The starting design was a 94-residue helical minibinder that lay with its second and third helices against a NusB/RsmB/TIM44 domain-containing protein from an Erysipelotrichia bacterium. All structures and effects described here came from computational prediction, not measurement, and may not reflect real binding.

Target sequence: MELTRNKQHEVAMNIIYQALTYLDMGEDFDIKGLIATNLDTTFEDADIYVKQVTVSAILHREEAIEAFSKNLKNWKFSRLARLMQAILFLSYSHFYYVKDVDKKVVINVAVVLSKKYLNETDYKFVNAILENTLK

Starting binder sequence: DEEEEEELDELIDELAEDFDREFGKLADAIDSADDEEFRRALRRLFRKFMRRIDKLFRRAPNSERIRAVQVFMYQYLDYLREKRRDVEERRRRQ

In silico complex, binder last:
């Protein structure tokens, strides 16, 4: 079944969250396996956008943390809710590595996910950090 | 297939009931549990429920309902992590 754009973003967010959790646990995981399982297909047949954005998000997470940290003032990135971290890594990867849309579209995707899945006002924080970080 | 959808809904309901019970026990221990024990319990519950959610996705990979449950679990885990962090920081200062 074909994924809508909104479902692509949601699945990508979920995959990134799972990967972040395994990394925090110090456990080996296979990003190709996570993608295949979450999309119930082979890695080769899996949605191209989901593959690109999730792989790049995990591969470049340290770079993203450095960039976001410059705009967090007295907060450490690690203290952010893990689901919020997943949205931020998704957005960073979307903007810098997939590069298929403008900054404002990347931020709108993140805001929509934040309104749906984070605390009621967290979308304002996500919007601000992305506006200040994505160049 | 209606019979498969009904079975899936029952499994999701069972998952939600088990989730409430098991994570509720961990939440009750927020103030009293040892730091390592709490972290291990949280990791164990995450692995357990991820396996159950993965099994459901294999049957219905595009289910909005299963995805909502998965994200709800993430929200609850994030809540527990945040509350427990405050307890652990207090203990380090003592």
């Amino acid at each position: 079944m074909e994924l809508t754009r909104n479902k692509q973003h949601e699945v990508a967010m979920n995959i990134i969250y799972q990967a972040l959790t395994y990394l925090d646990m110090g456990e080996d995981f296979d990003i190709k396996g996570l993608i295949a399982t979450n999309l119930d297909t082979t890695f080769e047949d899996a949605d191209i956008y989901v593959k690109q954005v999730t792989v790049s998000a995990i591969l470049h997470r340290e770079e993203a943390i450095e960039a976001f940290s410059k705009n967090l003032k007295n907060w450490k990135f690690s203290r952010l809710a893990r689901l919020m971290q997943a949205i931020l890594f998704l957005s960073y990867s979307h903007f810098y590595y997939v590069k298929d849309v403008d900054k404002k579209v990347v931020i709108n995707v993140a805001v929509v996910l934040s309104k749906k899945y984070l605390n009621e006002t967290d979308y304002k924080f996500v919007n601000a950090i992305l506006e200040n970080t994505l160049k | 297939d209606e019979e498969e959808e009904e079975e899936l809904d029952e499994l999701i309901d069972e998952l939600a009931e088990d989730f409430d019970r098991e994570f509720g026990k961990l939440a009750d221990a927020i103030d009293s549990a040892d730091d390592e024990e709490f972290r291990r319990a949280l990791r164990r519950l995450f692995r357990k429920f991820m396996r159950r959610i993965d099994k459901l996705f294999r049957r219905a990979p595009n289910s909005e309902r299963i995805r909502a449950v998965q994200v709800f679990m993430y929200q609850y885990l994030d809540y527990l992590r945040e509350k427990r962090r405050d307890v652990e920081e207090r203990r380090r200062r003592q």

On binder helix 2, F46 rested against target T21, Y22 and M25, and R47 formed a salt bridge with target E27. On helix 3, Y74 lay against target N14, Y17 and L83, while D78 hydrogen-bonded to the backbone of target R82 and L83. Each round was compared with the parent sequence, meaning the best design up to that point.

Round 1 introduced R43→V in helix 2, which was predicted to strengthen binding. The arginine had touched target M25, and the valine touched both M25 and E27, plausibly because a compact nonpolar group sits well beside methionine. The binder also settled differently: its R39 paired with target E27, L42 reached target M25 and F46 reached target Y17, while E64, Q70 and Q75 lost polar contacts. The substitution was kept.

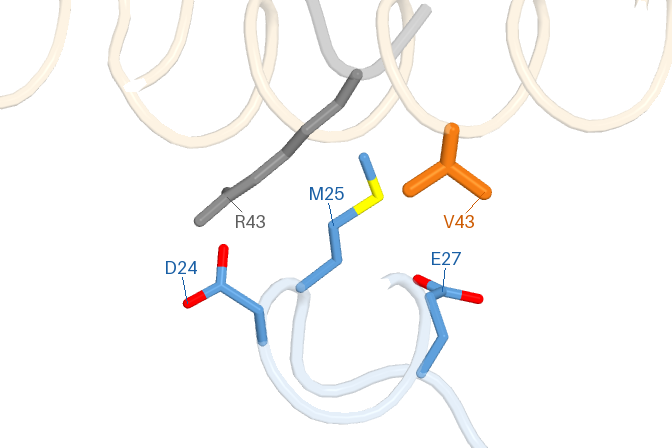
R43→V near target D24, M25 and E27, with the old side chain in gray, the new one in orange and target residues in blue. Only one of the repeated predictions is pictured each time, with dashes for its possible hydrogen bonds; the description keeps to bonds found in a majority of the models.

In round 2, D54→V + F57→L + Q75→K improved predicted binding. In helix 2, V54 settled against target N38, which the aspartate had only grazed, and position 57 made no lasting contact with either side chain. In helix 3, K75 turned a marginal contact with target N119 into a hydrogen bond, and Q70 regained its bond to target N14. All three substitutions were carried forward, though their contributions could not be separated.

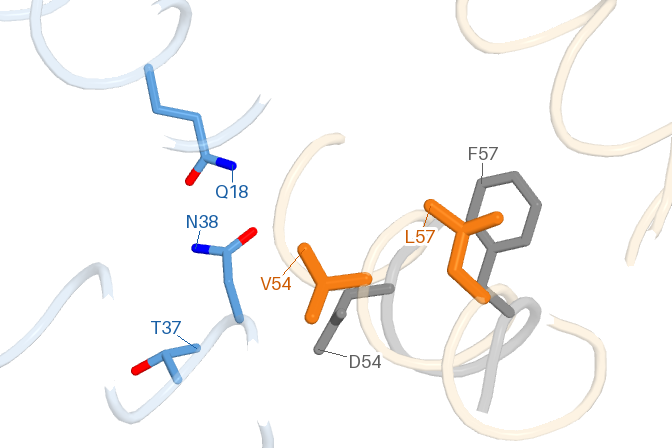
D54→V and F57→L with target Q18, T37 and N38.

Round 3 tested D78→W, and predicted binding fell sharply. Tryptophan lay against target L80, A81 and R82, and binder R81 gained a salt bridge with target D24, but the aspartate's hydrogen bond to the target R82 backbone disappeared. A small acceptor for a backbone NH group apparently mattered more here than added surface.

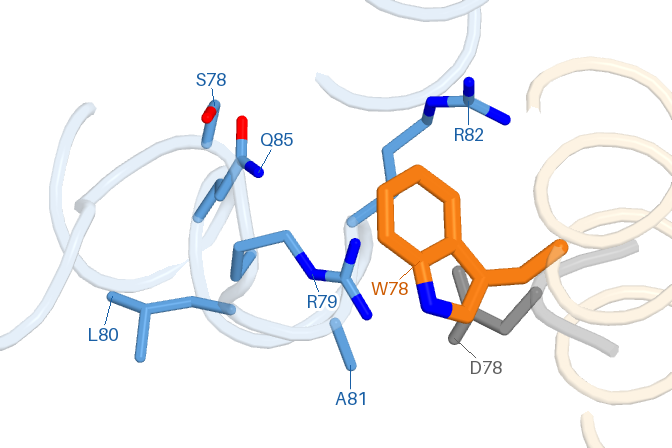
D78→W beside target L80, A81 and R82.

F46→I, in round 4, was predicted to weaken binding. The phenylalanine had spanned target Y17, Q18, T21 and Y22, whereas isoleucine reached only T21. Nearby binder residues found new contacts, but Q70 and K75 lost their hydrogen bonds. The branched side chain seemed a poor replacement for a broad ring on this surface.

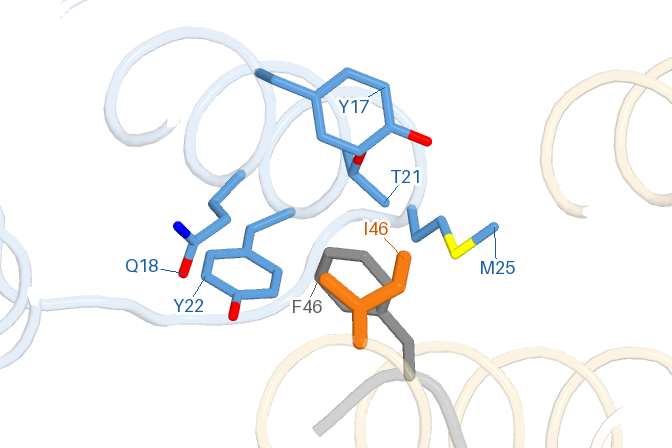
F46→I with target Y17, Q18, T21 and Y22.

Round 5 made Y74→R, which was expected to weaken binding greatly. The tyrosine had hydrogen-bonded to target N14 and rested against target Y17 and L83. With arginine the binder could not be placed reliably, perhaps because a flexible, charged chain cannot fill a largely nonpolar site as a ring does.

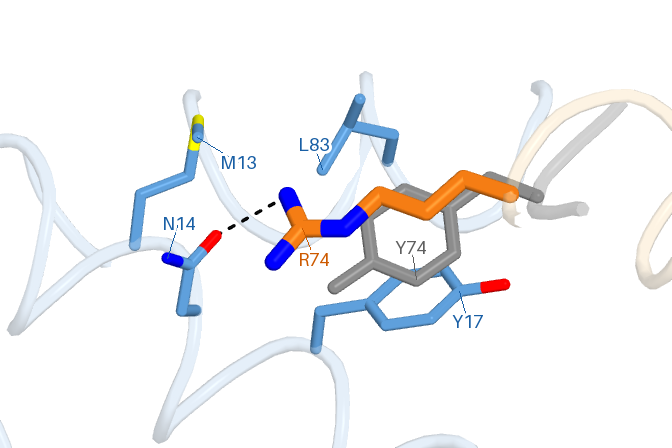
Y74→R among target N14, Y17 and L83.

In round 6, F46→N + R47→Q + R58→K, all in helix 2, caused a large predicted loss of binding. N46 hydrogen-bonded to target T21 but no longer covered Q18 or Y22. Neutral Q47 gave up the salt bridge with target E27, and binder R39 and L42 lost their hold on the same region. K58 preserved the arginine's salt bridge with target D40, so the first two substitutions were the likelier causes.

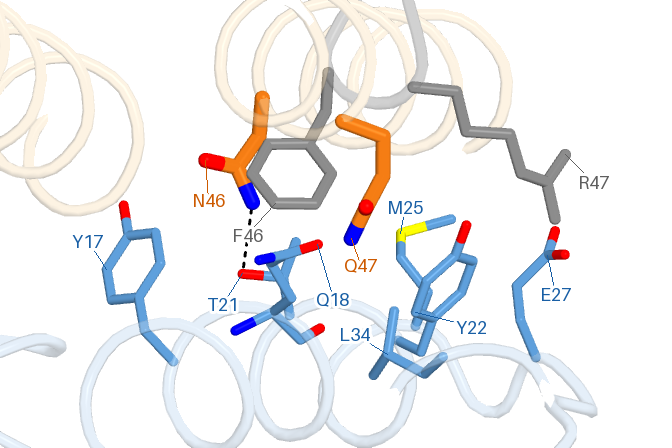
F46→N and R47→Q near target Y17, T21, Y22 and E27.

Round 7 combined R39→I + V54→A + N62→F, and modelled binding was much weaker. Isoleucine could supply neither R39's hydrogen bond to the target M25 backbone nor its salt bridge with target E27, and binder R47 lost E27 too. A54 still touched target N38, while F62, in the loop between helices 2 and 3, merely leaned on target K7 where asparagine had hydrogen-bonded. The lost polar contacts offered a plausible explanation, without singling out one substitution.

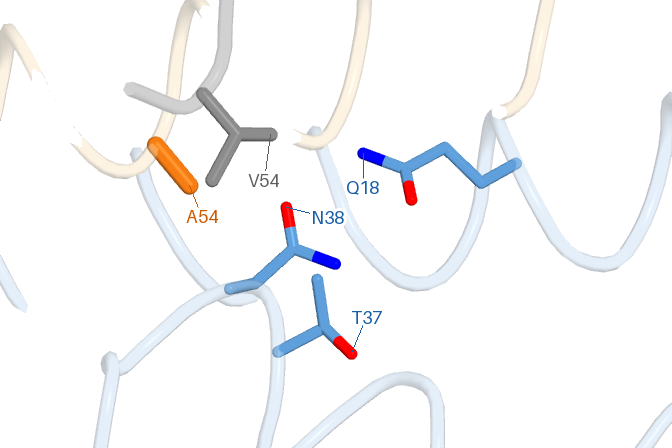
V54→A beside target Q18, T37 and N38.

The substitution in round 8, E82→D, was predicted to strengthen binding. Both acidic side chains at this helix 3 position only brushed target R79, so the contacts did not explain the gain. D82 joined the parent sequence.

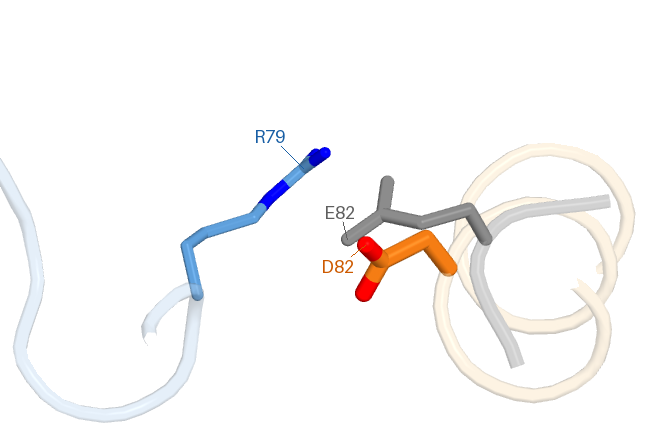
E82→D near target R79.

With G24→D + Y74→A + R85→K in round 9, predicted binding dropped steeply. No dependable arrangement of the complex emerged. Binder G24, in helix 1, had been clear of the target, but Y74 had covered target Y17 and L83, and R85 had bonded to target D24 and the S78 backbone. Removing the ring was a likely cause, consistent with round 5, although it was not isolated.

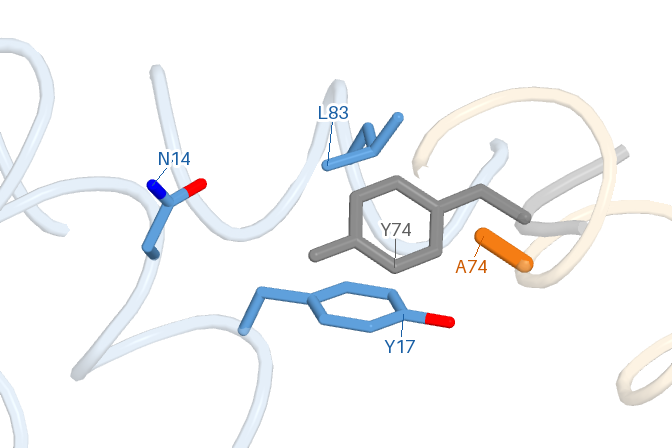
Y74→A with target N14, Y17 and L83.

Round 10 tried D78→F, which was predicted to weaken binding severely. The model found no trustworthy placement for the binder. Like tryptophan, phenylalanine adds bulk and cannot accept the hydrogen bond from the target R82 backbone, which again pointed to a need for a small polar group.

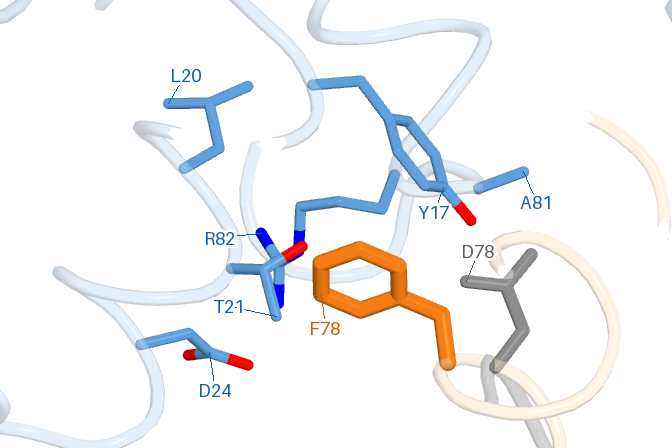
D78→F near target D24, A81 and R82.

In round 11, R85→K alone made predicted binding much weaker. The arginine had formed a salt bridge with target D24 and a hydrogen bond to the target S78 backbone, despite lying near the positive target R82. Lysine kept the charge but scarcely reached D24, suggesting that in this parent sequence the longer, forked arginine was needed to make those bonds.

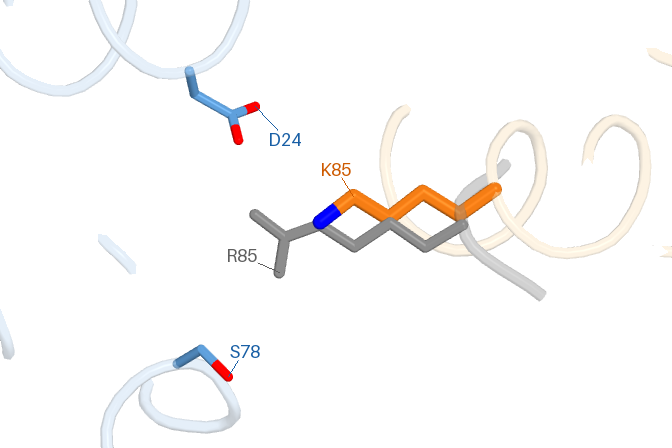
R85→K with target D24 and S78.

N62→D, in round 12, left predicted binding essentially unchanged. The hydrogen bond to target K7 became a salt bridge, which may add little at a loop position where water competes for charges. The parent sequence retained N62.

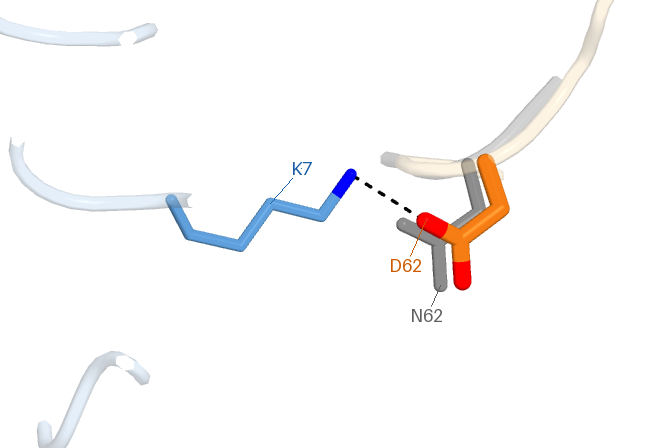
N62→D beside target K7.

Round 13 introduced R67→E in helix 3, and a large weakening of binding was predicted. The arginine had rested against target K116 and Y117, despite sharing the lysine's charge. Glutamate formed salt bridges with target K7 and K116, but it left Y117 and approached the acidic target E10, while binder N62 lost its bond to K7. Those costs apparently outweighed the new ion pairs.

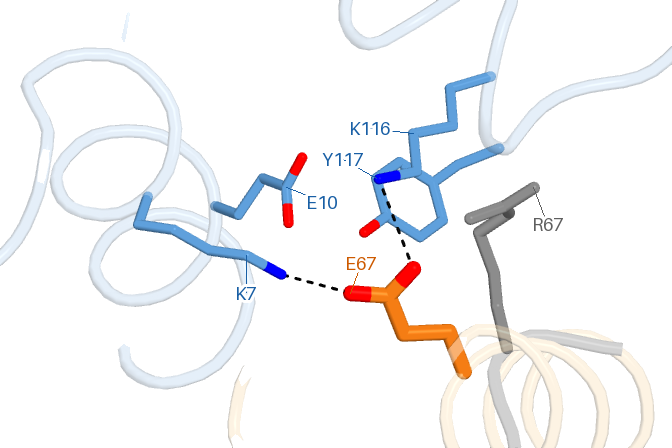
R67→E among target K7, E10, K116 and Y117.

In round 14, V43→I + R67→E + V71→L was also expected to weaken binding markedly. I43 added a contact with target Y22, and L71 touched target Y117 as valine had. E67 behaved as before, and the hydrogen bonds from binder N62 and Q70 were lost. R67→E could have accounted for the result by itself, leaving the other substitutions unresolved.

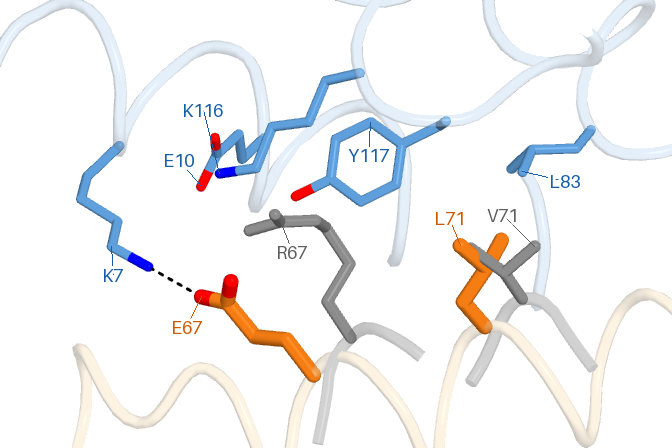
R67→E and V71→L with target K7, E10, K116 and Y117.

Round 15 brought together V54→R + R58→Y + D86→W, at a heavy cost to predicted binding. R54 touched target T37 as well as N38, but neither new aromatic residue engaged the target. R58's bonds to target D40 and the T37 backbone were gone, as was D86's salt bridge with target R79. Trading polar links for unused rings probably contributed.

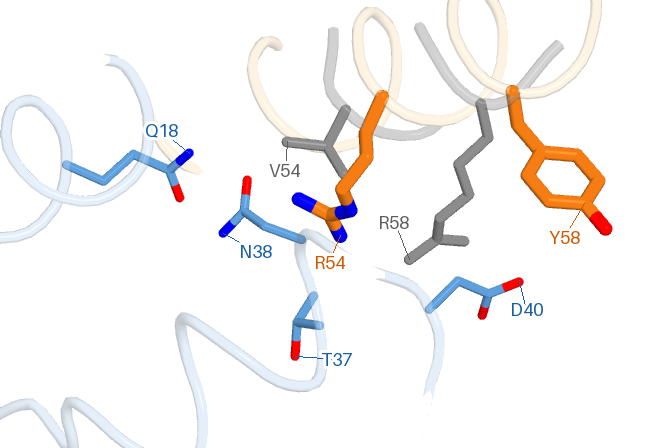
V54→R and R58→Y near target T37, N38 and D40.

For R47→E + R58→K + Q70→G in round 16, the prediction was far weaker binding. The binder's position was too uncertain to assign contacts. E47 put a negative charge where arginine had paired with target E27, and G70 removed the side chain that bonded to target N14 and may have loosened helix 3. Either could have mattered more than the conservative change at 58.

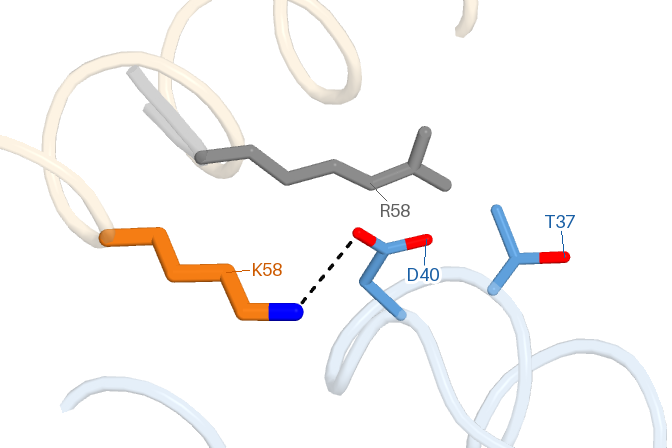
R58→K with target T37 and D40.

In round 17, I53→L + R58→N + R85→K was predicted to strengthen binding. Position 53 stayed off the target. N58 exchanged the arginine's bonds to target T37 and D40 for a hydrogen bond to the target N38 backbone, and binder R67 gained one to the target K116 backbone. K85 lost the bond to target S78 but, unlike in round 11, held the salt bridge with target D24, so its effect seemed to depend on the accompanying substitutions. All three entered the parent sequence.

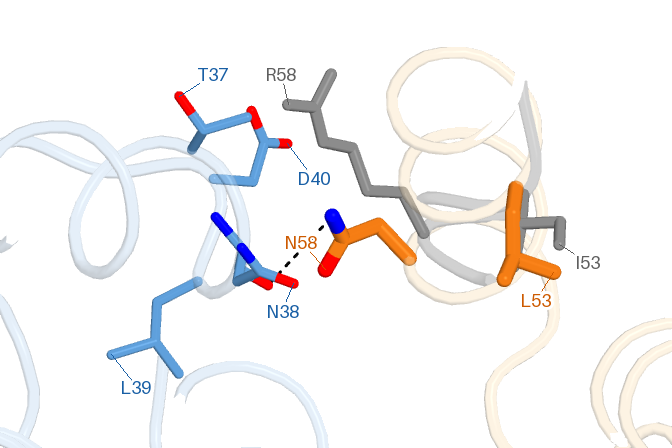
R58→N and I53→L near target T37, N38, L39 and D40.

Round 18 tested R47→K + R67→K + D78→A, which was predicted to weaken binding substantially. K47 lost target E27, K67 paired with target E10 but lost the bond to the K116 backbone, and A78 no longer engaged the target. The binder moved, and its R81, K85 and D86 lost polar contacts as well. The loss of D78 fitted earlier rounds, but could not be blamed alone.

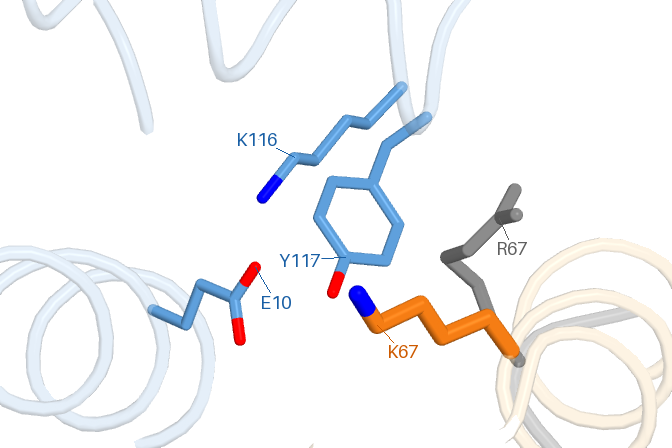
R67→K with target E10, K116 and Y117.

The best design came from round 17 and carried R43→V + I53→L + D54→V + F57→L + R58→N + Q75→K + E82→D + R85→K. It was predicted to bind far more strongly than the starting design, with a confidently modelled interface.

Final binder sequence: DEEEEEELDELIDELAEDFDREFGKLADAIDSADDEEFRRALVRLFRKFMRRLVKLLNRAPNSERIRAVQVFMYKYLDYLRDKRKDVEERRRRQ

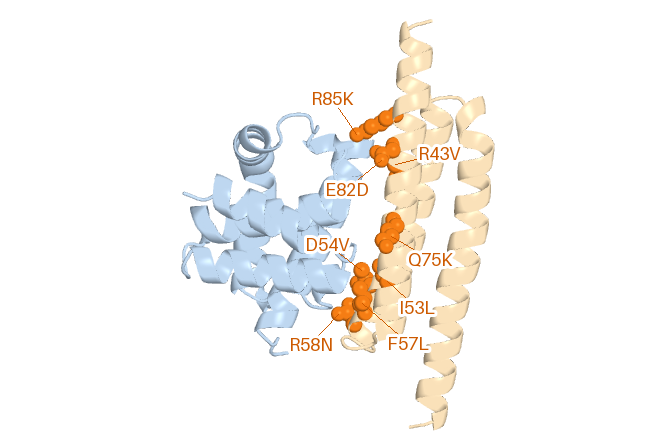
The final complex, with the target in pale blue, the binder in pale orange and side chains that differ from the start as orange spheres.

Overall, the predictions favored two aromatic anchors on the binder: F46 across target Y17, Q18, T21, Y22 and M25, and Y74 against target Y17 and L83. They also favored a small hydrogen-bond acceptor, D78, at the target R82 backbone, R67 along target K116 and Y117, compact V43 beside target M25, and aspartate over glutamate at 82. Evidence from combined substitutions supported R39 and R47 facing target E27, V54 and N58 at target N38, Q70 at target N14, K75 at target N119 and D86 at target R79. Position 85 appeared to need a positive side chain that actually reached target D24, while 62 accepted asparagine or aspartate. The changes to avoid, according to the predictions, were removing either aromatic anchor, placing a bulky ring at 78, and putting glutamate at 67, even though it created new salt bridges.